# Shaping a minibinder against a bacterial N-acetyltransferase domain

Our target is a bacterial N-acetyltransferase domain-containing protein, and the sequence we use may be just one domain of it.

Target sequence: MNDPGNWRVLAYRPADRAAVRWICAETGFLGEPQEKVVLDREVFADMWSAYWTDREPESGFVAECEGRVVGYLLGCVDTDRYERVFNQEMARPLLWKALRRGFFLRGKNPGYIYRMVRSLRRGEFKAPMRAIKHEYPAHLHMNIAPPEFRGRGLGQALLRAYLDYLRARGVKGLHLGTTSHNQQAVPFYLAAGFQEIFRSRITCYDHAVPDPPVYLLYFGMKL

The site is a pair of helical stretches and the loop between them, where exposed hydrophobic side chains sit among arginines. We approach it with a 65-residue minibinder.

Starting binder: LKVDFKGMPGFTEEEKKEIEEIIAEVYLALIDFIEASLMDDEGMSEEEKAKETRELKIAKFGPEV

This is the structural model for those sequences.
């Protein structure tokens, strides 16, 4: 049995792409496998990992234990650039892939889409993103799987590597999004020097997490 | 578009109608987005645009006879 405490942090490598996509899907529902609420790992991983692994790999880091990638931090130094590249170059191919794979009719996905649209129409995702990006232009996504590697310093080490990377480039701030369901995230990011900069009640997961209520949270740190 | 509700318990009949309406709206909106994006893509050859236009017509209207 491998020792979960025997790990290291590395810069992301193209060979890590499949492992990052797998972890993304395995943690895609509030730290649990995405299949609890939505199907199709390829579509999910394209949405939540492909920009970072394919268009900004230099800003990414992985945690590795004995040759196995067990966690990642996908960074982005300029959120405006992410939005331009995604919207102009990646959104159309992704939407075509989703259409061709029957994503909108596959299994539980119509219910997932309905709940997301309902949350959107209720205004639950209206973070002040222009102001956030102005003050905190970079961002990150961080996930660790399997569960036995969580709480062992991997997140701190991944974050340290990324913050050093950002400071070396003169980046003035970064933000991240998480949910209140991830009860370890708030104390972790506060201890690391982040502050909560936005919160919103989101109802799209109430069927899967009826109690306590789920909030979307943004955290920011000036560098 | 027909949604299969066998794997999705807990929706009222009213909600099921709303789901079918929303899925149809999303599907057509995404097709319209792809069409608009294709028209603006200066990096594609005319042959590539023609191929994608045919595929999009099939997605929207079904195969040509």
């Amino acid at each position: 049995m491998n020792d979960p405490g025997n790990w290291r942090v590395l810069a992301y490598r193209p060979a890590d792409r499949a492992a990052v996509r797998w972890i993304c899907a395995e943690t895609g529902f509030l730290g649990e496998p995405q299949e609890k609420v939505v199907l199709d790992r390829e579509v999910f991983a394209d949405m939540w990992s492909a920009y970072w692994t394919d268009r900004e790999p230099e800003s990414g880091f992985v945690a590795e234990c004995e040759g196995r990638v067990v966690g990642y931090l996908l960074g982005c130094v300029d959120t405006d650039r992410y939005e331009r590249v995604f919207n102009q170059e990646m959104a159309r191919p992704l939407l075509w892939k989703a259409l061709r794979r029957g994503f909108f009719l596959r299994g539980k996905n119509p219910g997932y889409i309905y709940r997301m649209v309902r949350s959107l129409r209720r205004g639950e995702f209206k973070a002040p993103m222009r102001a956030i990006k102005h003050e905190y232009p970079a961002h990150l996504h961080m996930n660790i799987a399997p569960p036995e590697f969580r709480g062992r310093g991997l997140g701190q080490a991944l974050l340290r590597a990324y913050l050093d990377y950002l400071r070396a480039r003169g980046v003035k701030g970064l933000h991240l999004g998480t949910t209140s369901h991830n009860q370890q995230a708030v104390p972790f990011y506060l201890a690391a020097g982040f502050q909560e900069i936005f919160r919103s009640r989101i109802t799209c997961y109430d069927h899967a997490v009826p109690d306590p209520p789920v909030y979307l949270l943004y955290f920011g740190m000036k560098l | 578009l027909k949604v299969d509700f066998k794997g999705m318990p807990g929706f009222t009949e009213e909600e099921k109608k709303e789901i079918e309406e929303i899925i149809a709206e999303v599907y057509l909106a995404l097709i319209d987005f792809i069409e608009a994006s294709l028209m603006d893509d200066e990096g594609m050859s005319e042959e590539e645009k023609a191929k994608e236009t045919r595929e999009l017509k099939i997605a929207k209207f079904g195969p040509e006879v």

The binder's opening loop and the start of its first helix lie against target P110 and Y114. That helix continues across target F104 and L95 toward R92, and a second helix meets target W96. Throughout, residues numbered up to 65 are the binder's, and higher numbers are the target's.

All structures and binding effects here are model predictions, so experiments might tell a different story. We build each variant on the running best and compare it with that design.

## 1. L1I/D4Q/I23M/E52D

We begin with four changes. In the opening loop, L1 and D4 graze target L105 and G107, respectively. I23, in the first helix, rests on P110 and I113. E52, in the second, forms a salt bridge with R92 and lies against W96, to which it also hydrogen-bonds.

The predicted effect is negative, so we keep the starting design. No reliable bound structure emerges, leaving us no new contacts to inspect. The shorter aspartate may fail to reach W96, but any of the four changes could be responsible.

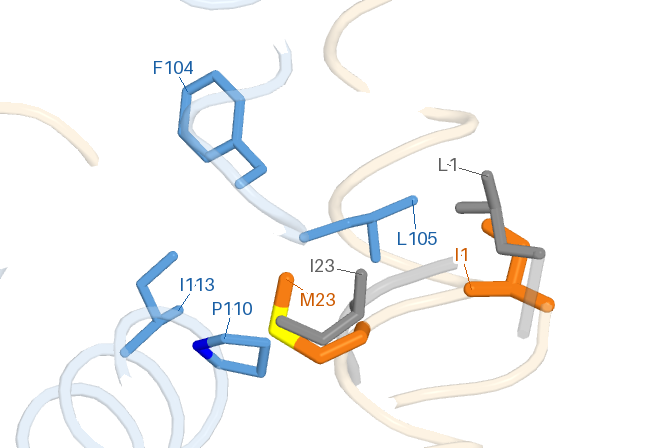
Binder changes I23M and L1I with target F104, L105, P110 and I113, showing old side chains in gray, new ones in orange and target residues in blue. Throughout, dashed lines are the polar contacts of just the one model drawn; a bond that most other predictions lack is treated as absent in the text.

## 2. F11K

F11 sits in the opening loop, its ring against target G111, Y114 and R115. Here it becomes lysine.

This change is predicted to destabilize the complex, and we leave it behind. The binder's placement becomes uncertain. A plausible reason is that lysine brings a positive charge close to R115 while also giving up the ring's packing.

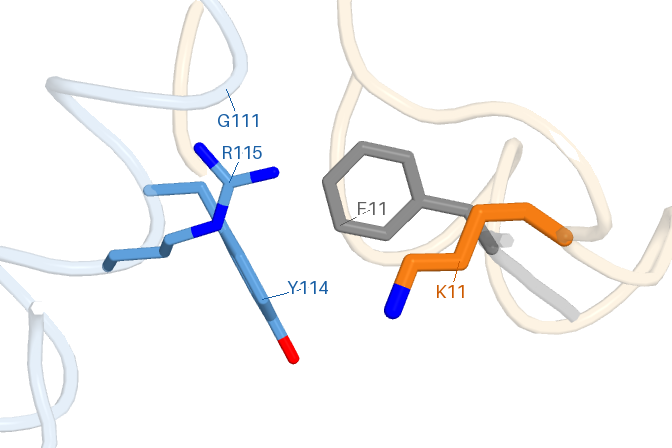
Binder change F11K beside target G111, Y114 and R115.

## 3. L38I

Now we move to the far end of the first helix, where L38 only brushes target R92. Isoleucine has the same atoms but branches closer to the backbone.

The predicted effect is strongly positive, and L38I enters the running best. I38 now lies against R92, and binder E52 adds packing on the same arginine. An arginine has a hydrocarbon stem beneath its charged tip, and the new shape probably fits that stem more snugly.

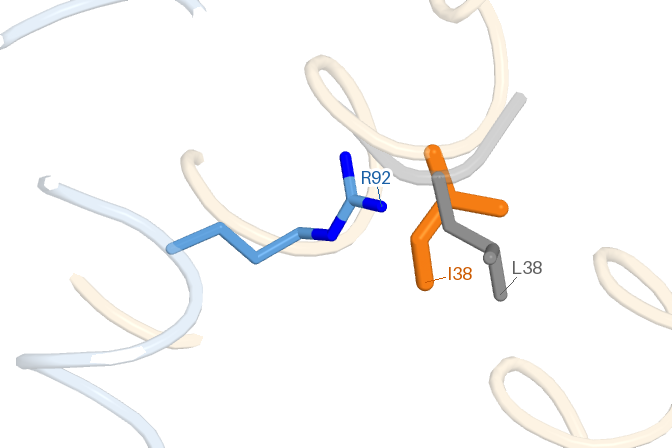
Binder change L38I beside target R92.

## 4. L30T/E52Q

L30, in the middle of the first helix, touches target L95 and F104. E52 lies against both R92 and W96, with a salt bridge to the first and a hydrogen bond to the second.

Together, these changes are predicted to stabilize the complex, and we carry both forward. T30 keeps leucine's partners, while Q52 retains only the hydrogen bond to W96. Elsewhere, binder Y27 gains contact with F104, I31 with L99 and F33 with R92. Perhaps the smaller threonine lets the helix settle closer, though we cannot separate the two changes. Notice that a design can lose a salt bridge and still improve.

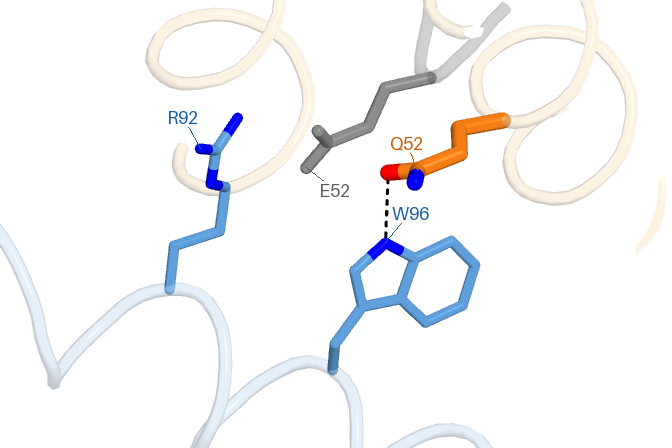
Binder change E52Q with target R92 and W96.

## 5. F11Q/I19Q/F33W/I34L

This variant alters two regions. At one end, F11 contacts target G111, Y114 and R115, and I19, early in the first helix, contacts P110 and Y114. Farther along that helix, F33 covers A91, R92 and L95, and I34 covers R92, L95 and W96.

The predicted effect is roughly neutral, so the running best stands. W33 and L34 keep their predecessors' partners, and new packing appears between E18 and Y114 and between I38 and W96. However, Q11 only skims Y114, Q19 loses P110, and the loop residues V3 and M8 lose their contacts. Gains in one region may be cancelling losses in the other.

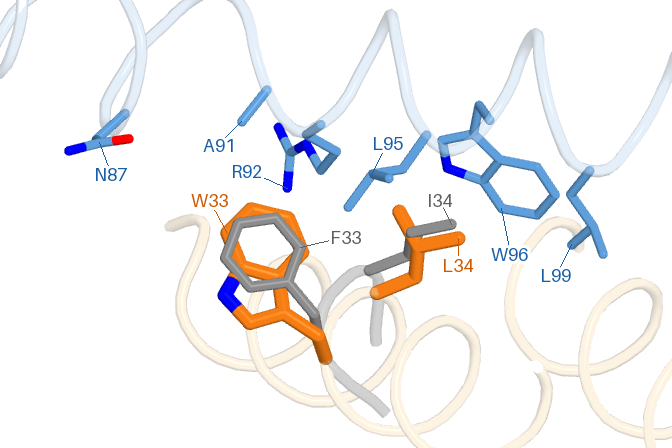
Binder changes I34L and F33W among target A91, R92, L95 and W96.

## 6. E18L/E55M

Here two glutamates become hydrophobic. E18, in the first helix, hydrogen-bonds to target Y114. E55, in the second, leans on W96 and forms a salt bridge with R100.

The pair is predicted to destabilize the complex and is dropped. L18 and M55 still touch Y114 and W96, respectively, but both polar interactions are gone. Binder T30 and I34 gain contact with L99, while F33 loses R92. It seems that the added hydrophobic contact does not repay these losses, although we cannot say which change costs more.

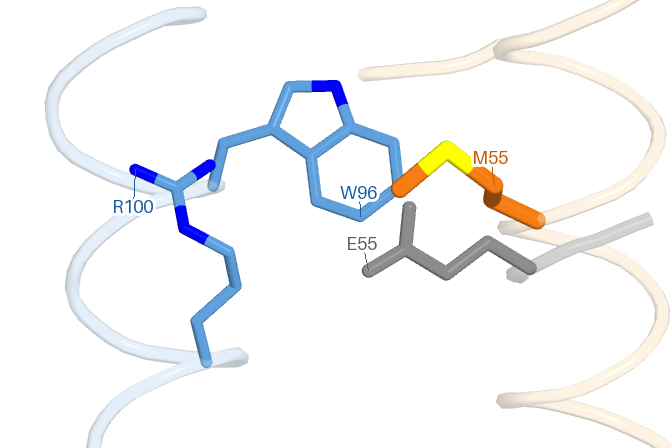
Binder change E55M with target W96 and R100.

## 7. E18F/E25D/S37T/M44K

Three of these positions make polar contacts from the first helix. E18 hydrogen-bonds to target Y114, E25 pairs with the charge of R121, and S37 sits against R92 with hydrogen bonds that include a backbone interaction. M44, in the loop between the helices, has only a glancing contact with R92.

We get a strongly negative predicted effect and keep none of these changes. There is no dependable bound structure to explain it. Phenylalanine cannot make glutamate's hydrogen bond, aspartate has less reach, and threonine adds a branch at a close contact, so several costs may be adding up.

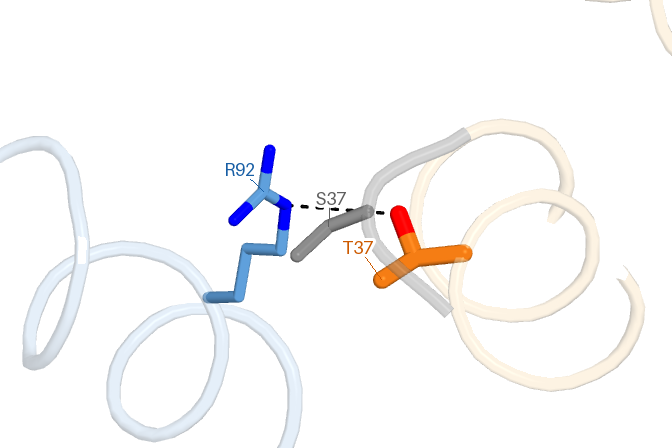
Binder change S37T beside target R92.

## 8. I19V/F33W/I34L/D40A

F33W and I34L return in different company. Recall that F33 and I34 share target R92 and L95, with F33 also on A91 and I34 on W96. I19 touches P110 and Y114, while D40, at the end of the first helix, has no consistent partner.

This combination is predicted to stabilize the complex, and all four changes join the running best. V19, W33 and L34 preserve the contacts at their positions, and A40 stays free of the target. Binder L1 gains packing on L105, and E18 on Y114. I38 shifts from R92 to W96, and S37 loses its packing on R92 but keeps its hydrogen bonds.

Compare this with variant 5. Here positions 11 and 19 remain hydrophobic and the opening loop stays engaged, which may let a benefit from W33 and L34 show. I19V or D40A could also contribute.

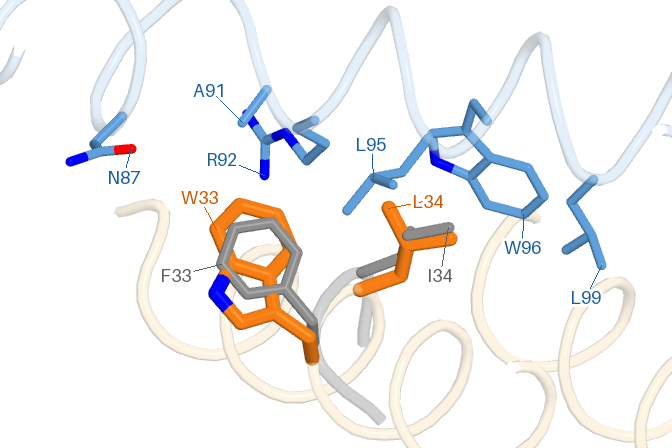
Binder changes F33W and I34L among target A91, R92, L95 and W96.

## 9. G7E/I23T

G7, in the opening loop, makes no lasting contact with the target. I23 reaches from the first helix to P110 and I113.

Predicted stability is essentially unchanged, and we stay with the running best. E7 picks up target G107, while T23 holds P110 and lets go of I113. These could be offsetting effects, or each could simply matter little.

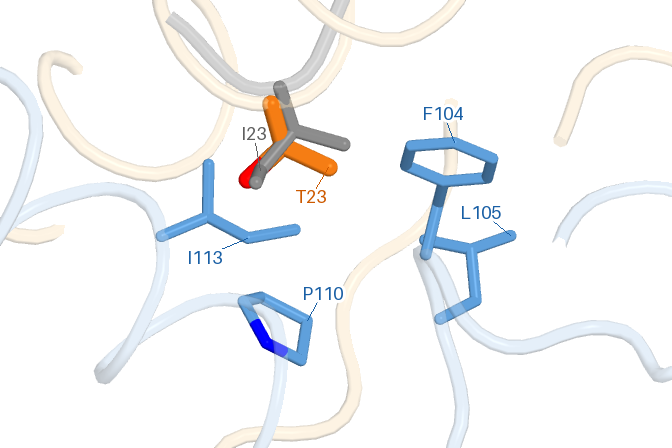
Binder change I23T with target F104, L105, P110 and I113.

## 10. V26I/I31Y/W33L/I38V

All four changes lie along the first helix. V26 touches target F104 and I113, I31 touches L99, W33 spans A91, R92 and L95, and I38 meets W96. The first two side chains grow, and the other two shrink.

The variant is predicted to destabilize the complex greatly, so we discard it. I26 keeps only F104, and Y31 stays on L99. L33 scarcely reaches L95, and V38 has no stable contact. Although S37 regains packing on R92, D41 loses its own, and Q52 loses both its packing and its hydrogen bond with W96. The likeliest reading is that the smaller side chains loosen the region around R92 and W96, though crowding at 26 or 31 may play a part.

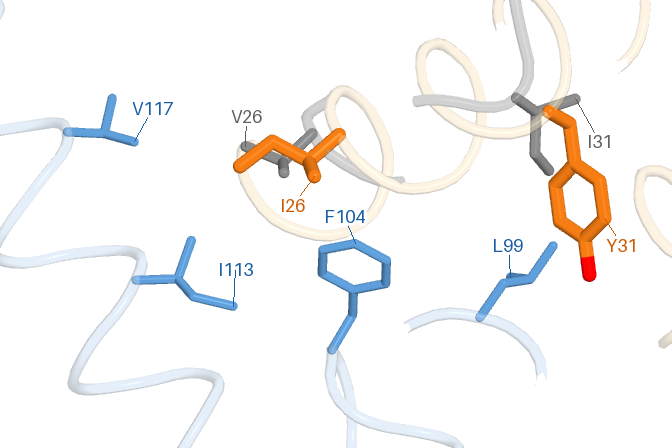
Binder changes V26I and I31Y with target L99, F104, I113 and V117.

## 11. G10D

Back in the opening loop, G10 has no regular partner on the target. Aspartate gives it a side chain and a negative charge.

The predicted effect is about neutral, and the change is not kept. D10 makes only faint contact with target R115 and H207, and binder M8 slips off P110. The acid apparently forms no salt bridge that would make its charge useful.

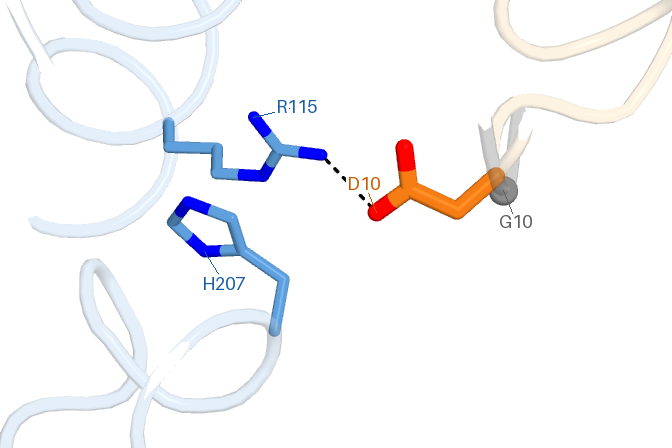
Binder change G10D with target R115 and H207.

## 12. G10D/K60R

The same loop change now comes with K60R in the second helix. Neither G10 nor K60 consistently touches the target.

Again, predicted stability hardly moves, and the running best remains. Neither new side chain engages the target, and M8 once more loses P110. Exchanging one positive residue for another away from the interface appears to add nothing.

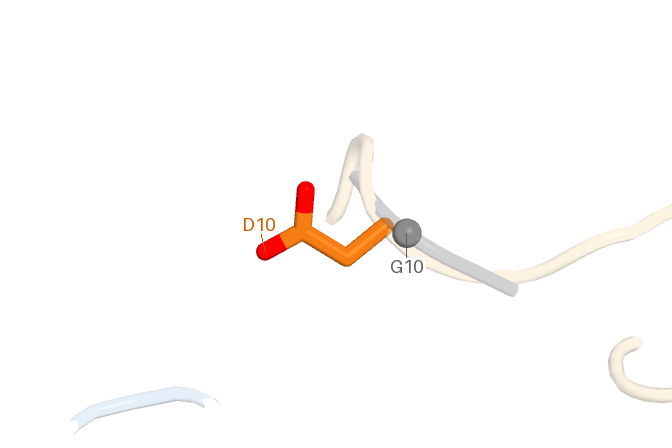
Binder change G10D, with no target residue near enough to be drawn.

## 13. G7E

Now we see one half of variant 9 alone: glutamate replaces the loop residue G7, which has no persistent target contact.

The change is predicted neither to stabilize nor to destabilize the complex appreciably, so glycine stays. E7 again rests against target G107, and we can infer that this extra contact is worth little.

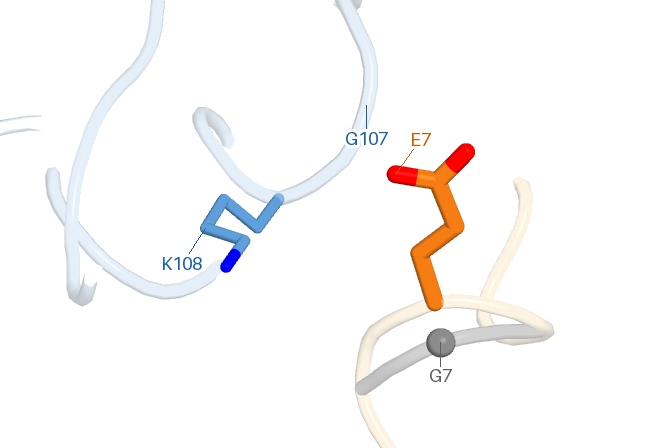
Binder change G7E beside target G107 and K108.

## 14. F11Y/I22V

Both positions border target Y114. From the loop, F11 also touches G111 and R115, and from the first helix, I22 also touches V117.

We see little predicted effect either way and adopt neither change. Y11 trades the ring's packing for a hydrogen bond to R115, while V22 keeps both partners. The new bond may roughly compensate for the lost packing, although the two changes are not tested separately.

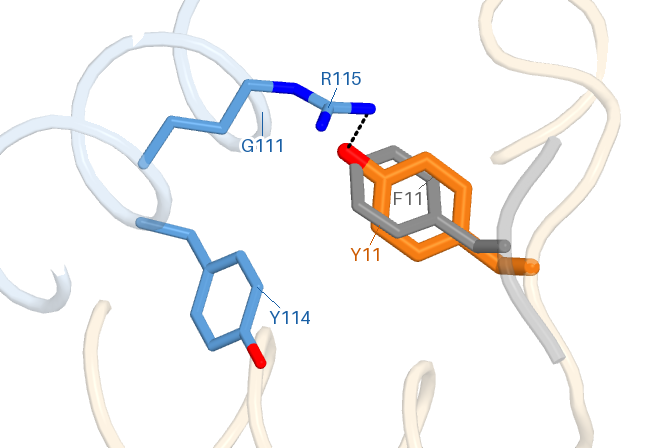
Binder change F11Y with target G111, Y114 and R115.

## 15. I23T

Here is the other half of variant 9. I23, which lies on target P110 and I113, becomes the smaller, more polar threonine.

Its predicted effect is close to neutral, and we retain isoleucine. T23 contacts P110 alone, suggesting that the contact with I113 is dispensable here. With variant 13, this indicates that variant 9 combines two changes of little consequence.

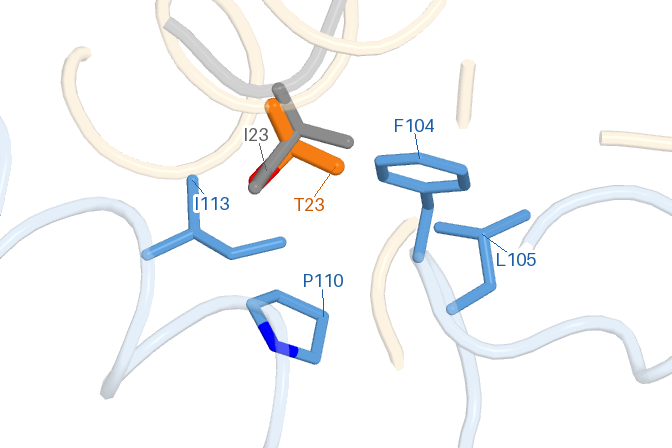
Binder change I23T near target F104, L105, P110 and I113.

## 16. D4N/E15Y/E25L/D41E

D4, in the opening loop, lightly touches target G107, and E15, early in the first helix, just reaches Y114 and R118. E25 forms a salt bridge with R121. D41, in the loop after that helix, lies against R92 and pairs with its charge.

These changes are predicted to destabilize the complex severely, and none is retained. The binder cannot be placed with confidence, so we have only chemistry to go on. Three negative charges disappear opposite an arginine-rich surface, including the partner of R121, and the longer E41 may fit R92 poorly. Variant 7 also alters E25, but neither variant isolates it.

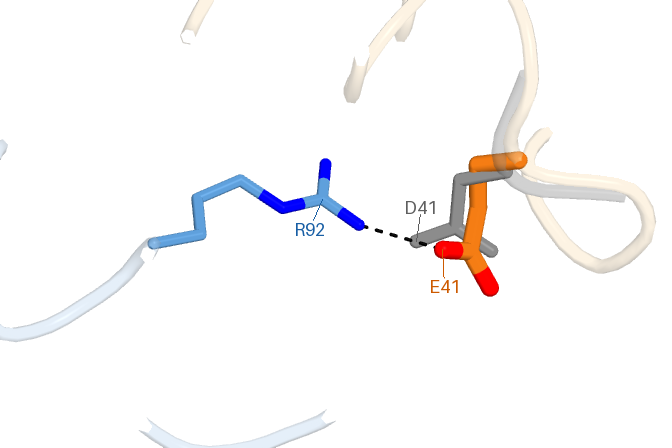
Binder change D41E beside target R92.

## What this target wants

Our overall best is variant 8, which carries I19V/L30T/F33W/I34L/L38I/D40A/E52Q. Its complex is predicted to be far more stable than the starting one, and its interface is modelled with confidence.

Final binder: LKVDFKGMPGFTEEEKKEVEEIIAEVYLATIDWLEASIMADEGMSEEEKAKQTRELKIAKFGPEV

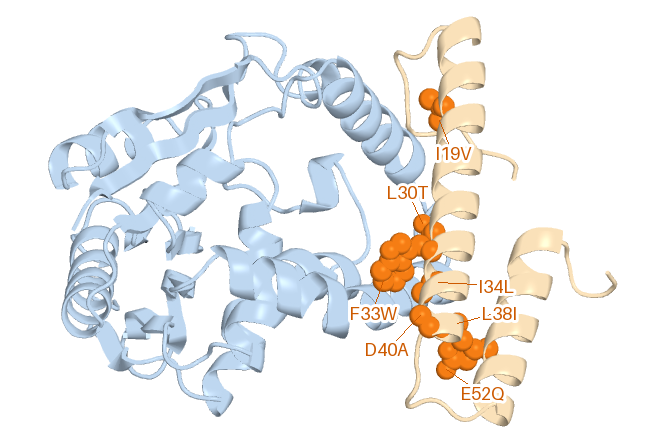
The whole final complex, with the target in pale blue, the binder in pale orange and side chains that differ from the start as orange spheres.

The predictions favor a largely hydrophobic helix face with a close fit around target R92, L95 and W96. Isoleucine at binder position 38 is the one gain we can assign to a single change. A large aromatic at 33 and leucine at 34 are favored as part of a group, as are a small threonine at 30 and a glutamine at 52 that hydrogen-bonds to W96. Binder V26, Y27 and I31 cover the patch around F104 and L99, and L56 adds to the packing on W96.

Toward target P110 and Y114, the favored design keeps an aromatic ring at 11 and aliphatic side chains at 19 and 22, while position 23 tolerates threonine. Around this hydrophobic strip, it keeps hydrogen bonds from E18 to Y114 and from S37 to R92, and acids at 25, 41 and 55 opposite R121, R92 and R100.

The predictions argue against lysine at 11. With less certainty, because the changes come in groups, they also argue against shrinking 33 and 38 or disturbing those polar contacts. Extra acids at loop positions 7 and 10 bring no predicted gain, so negative charge seems most useful where it directly meets an arginine.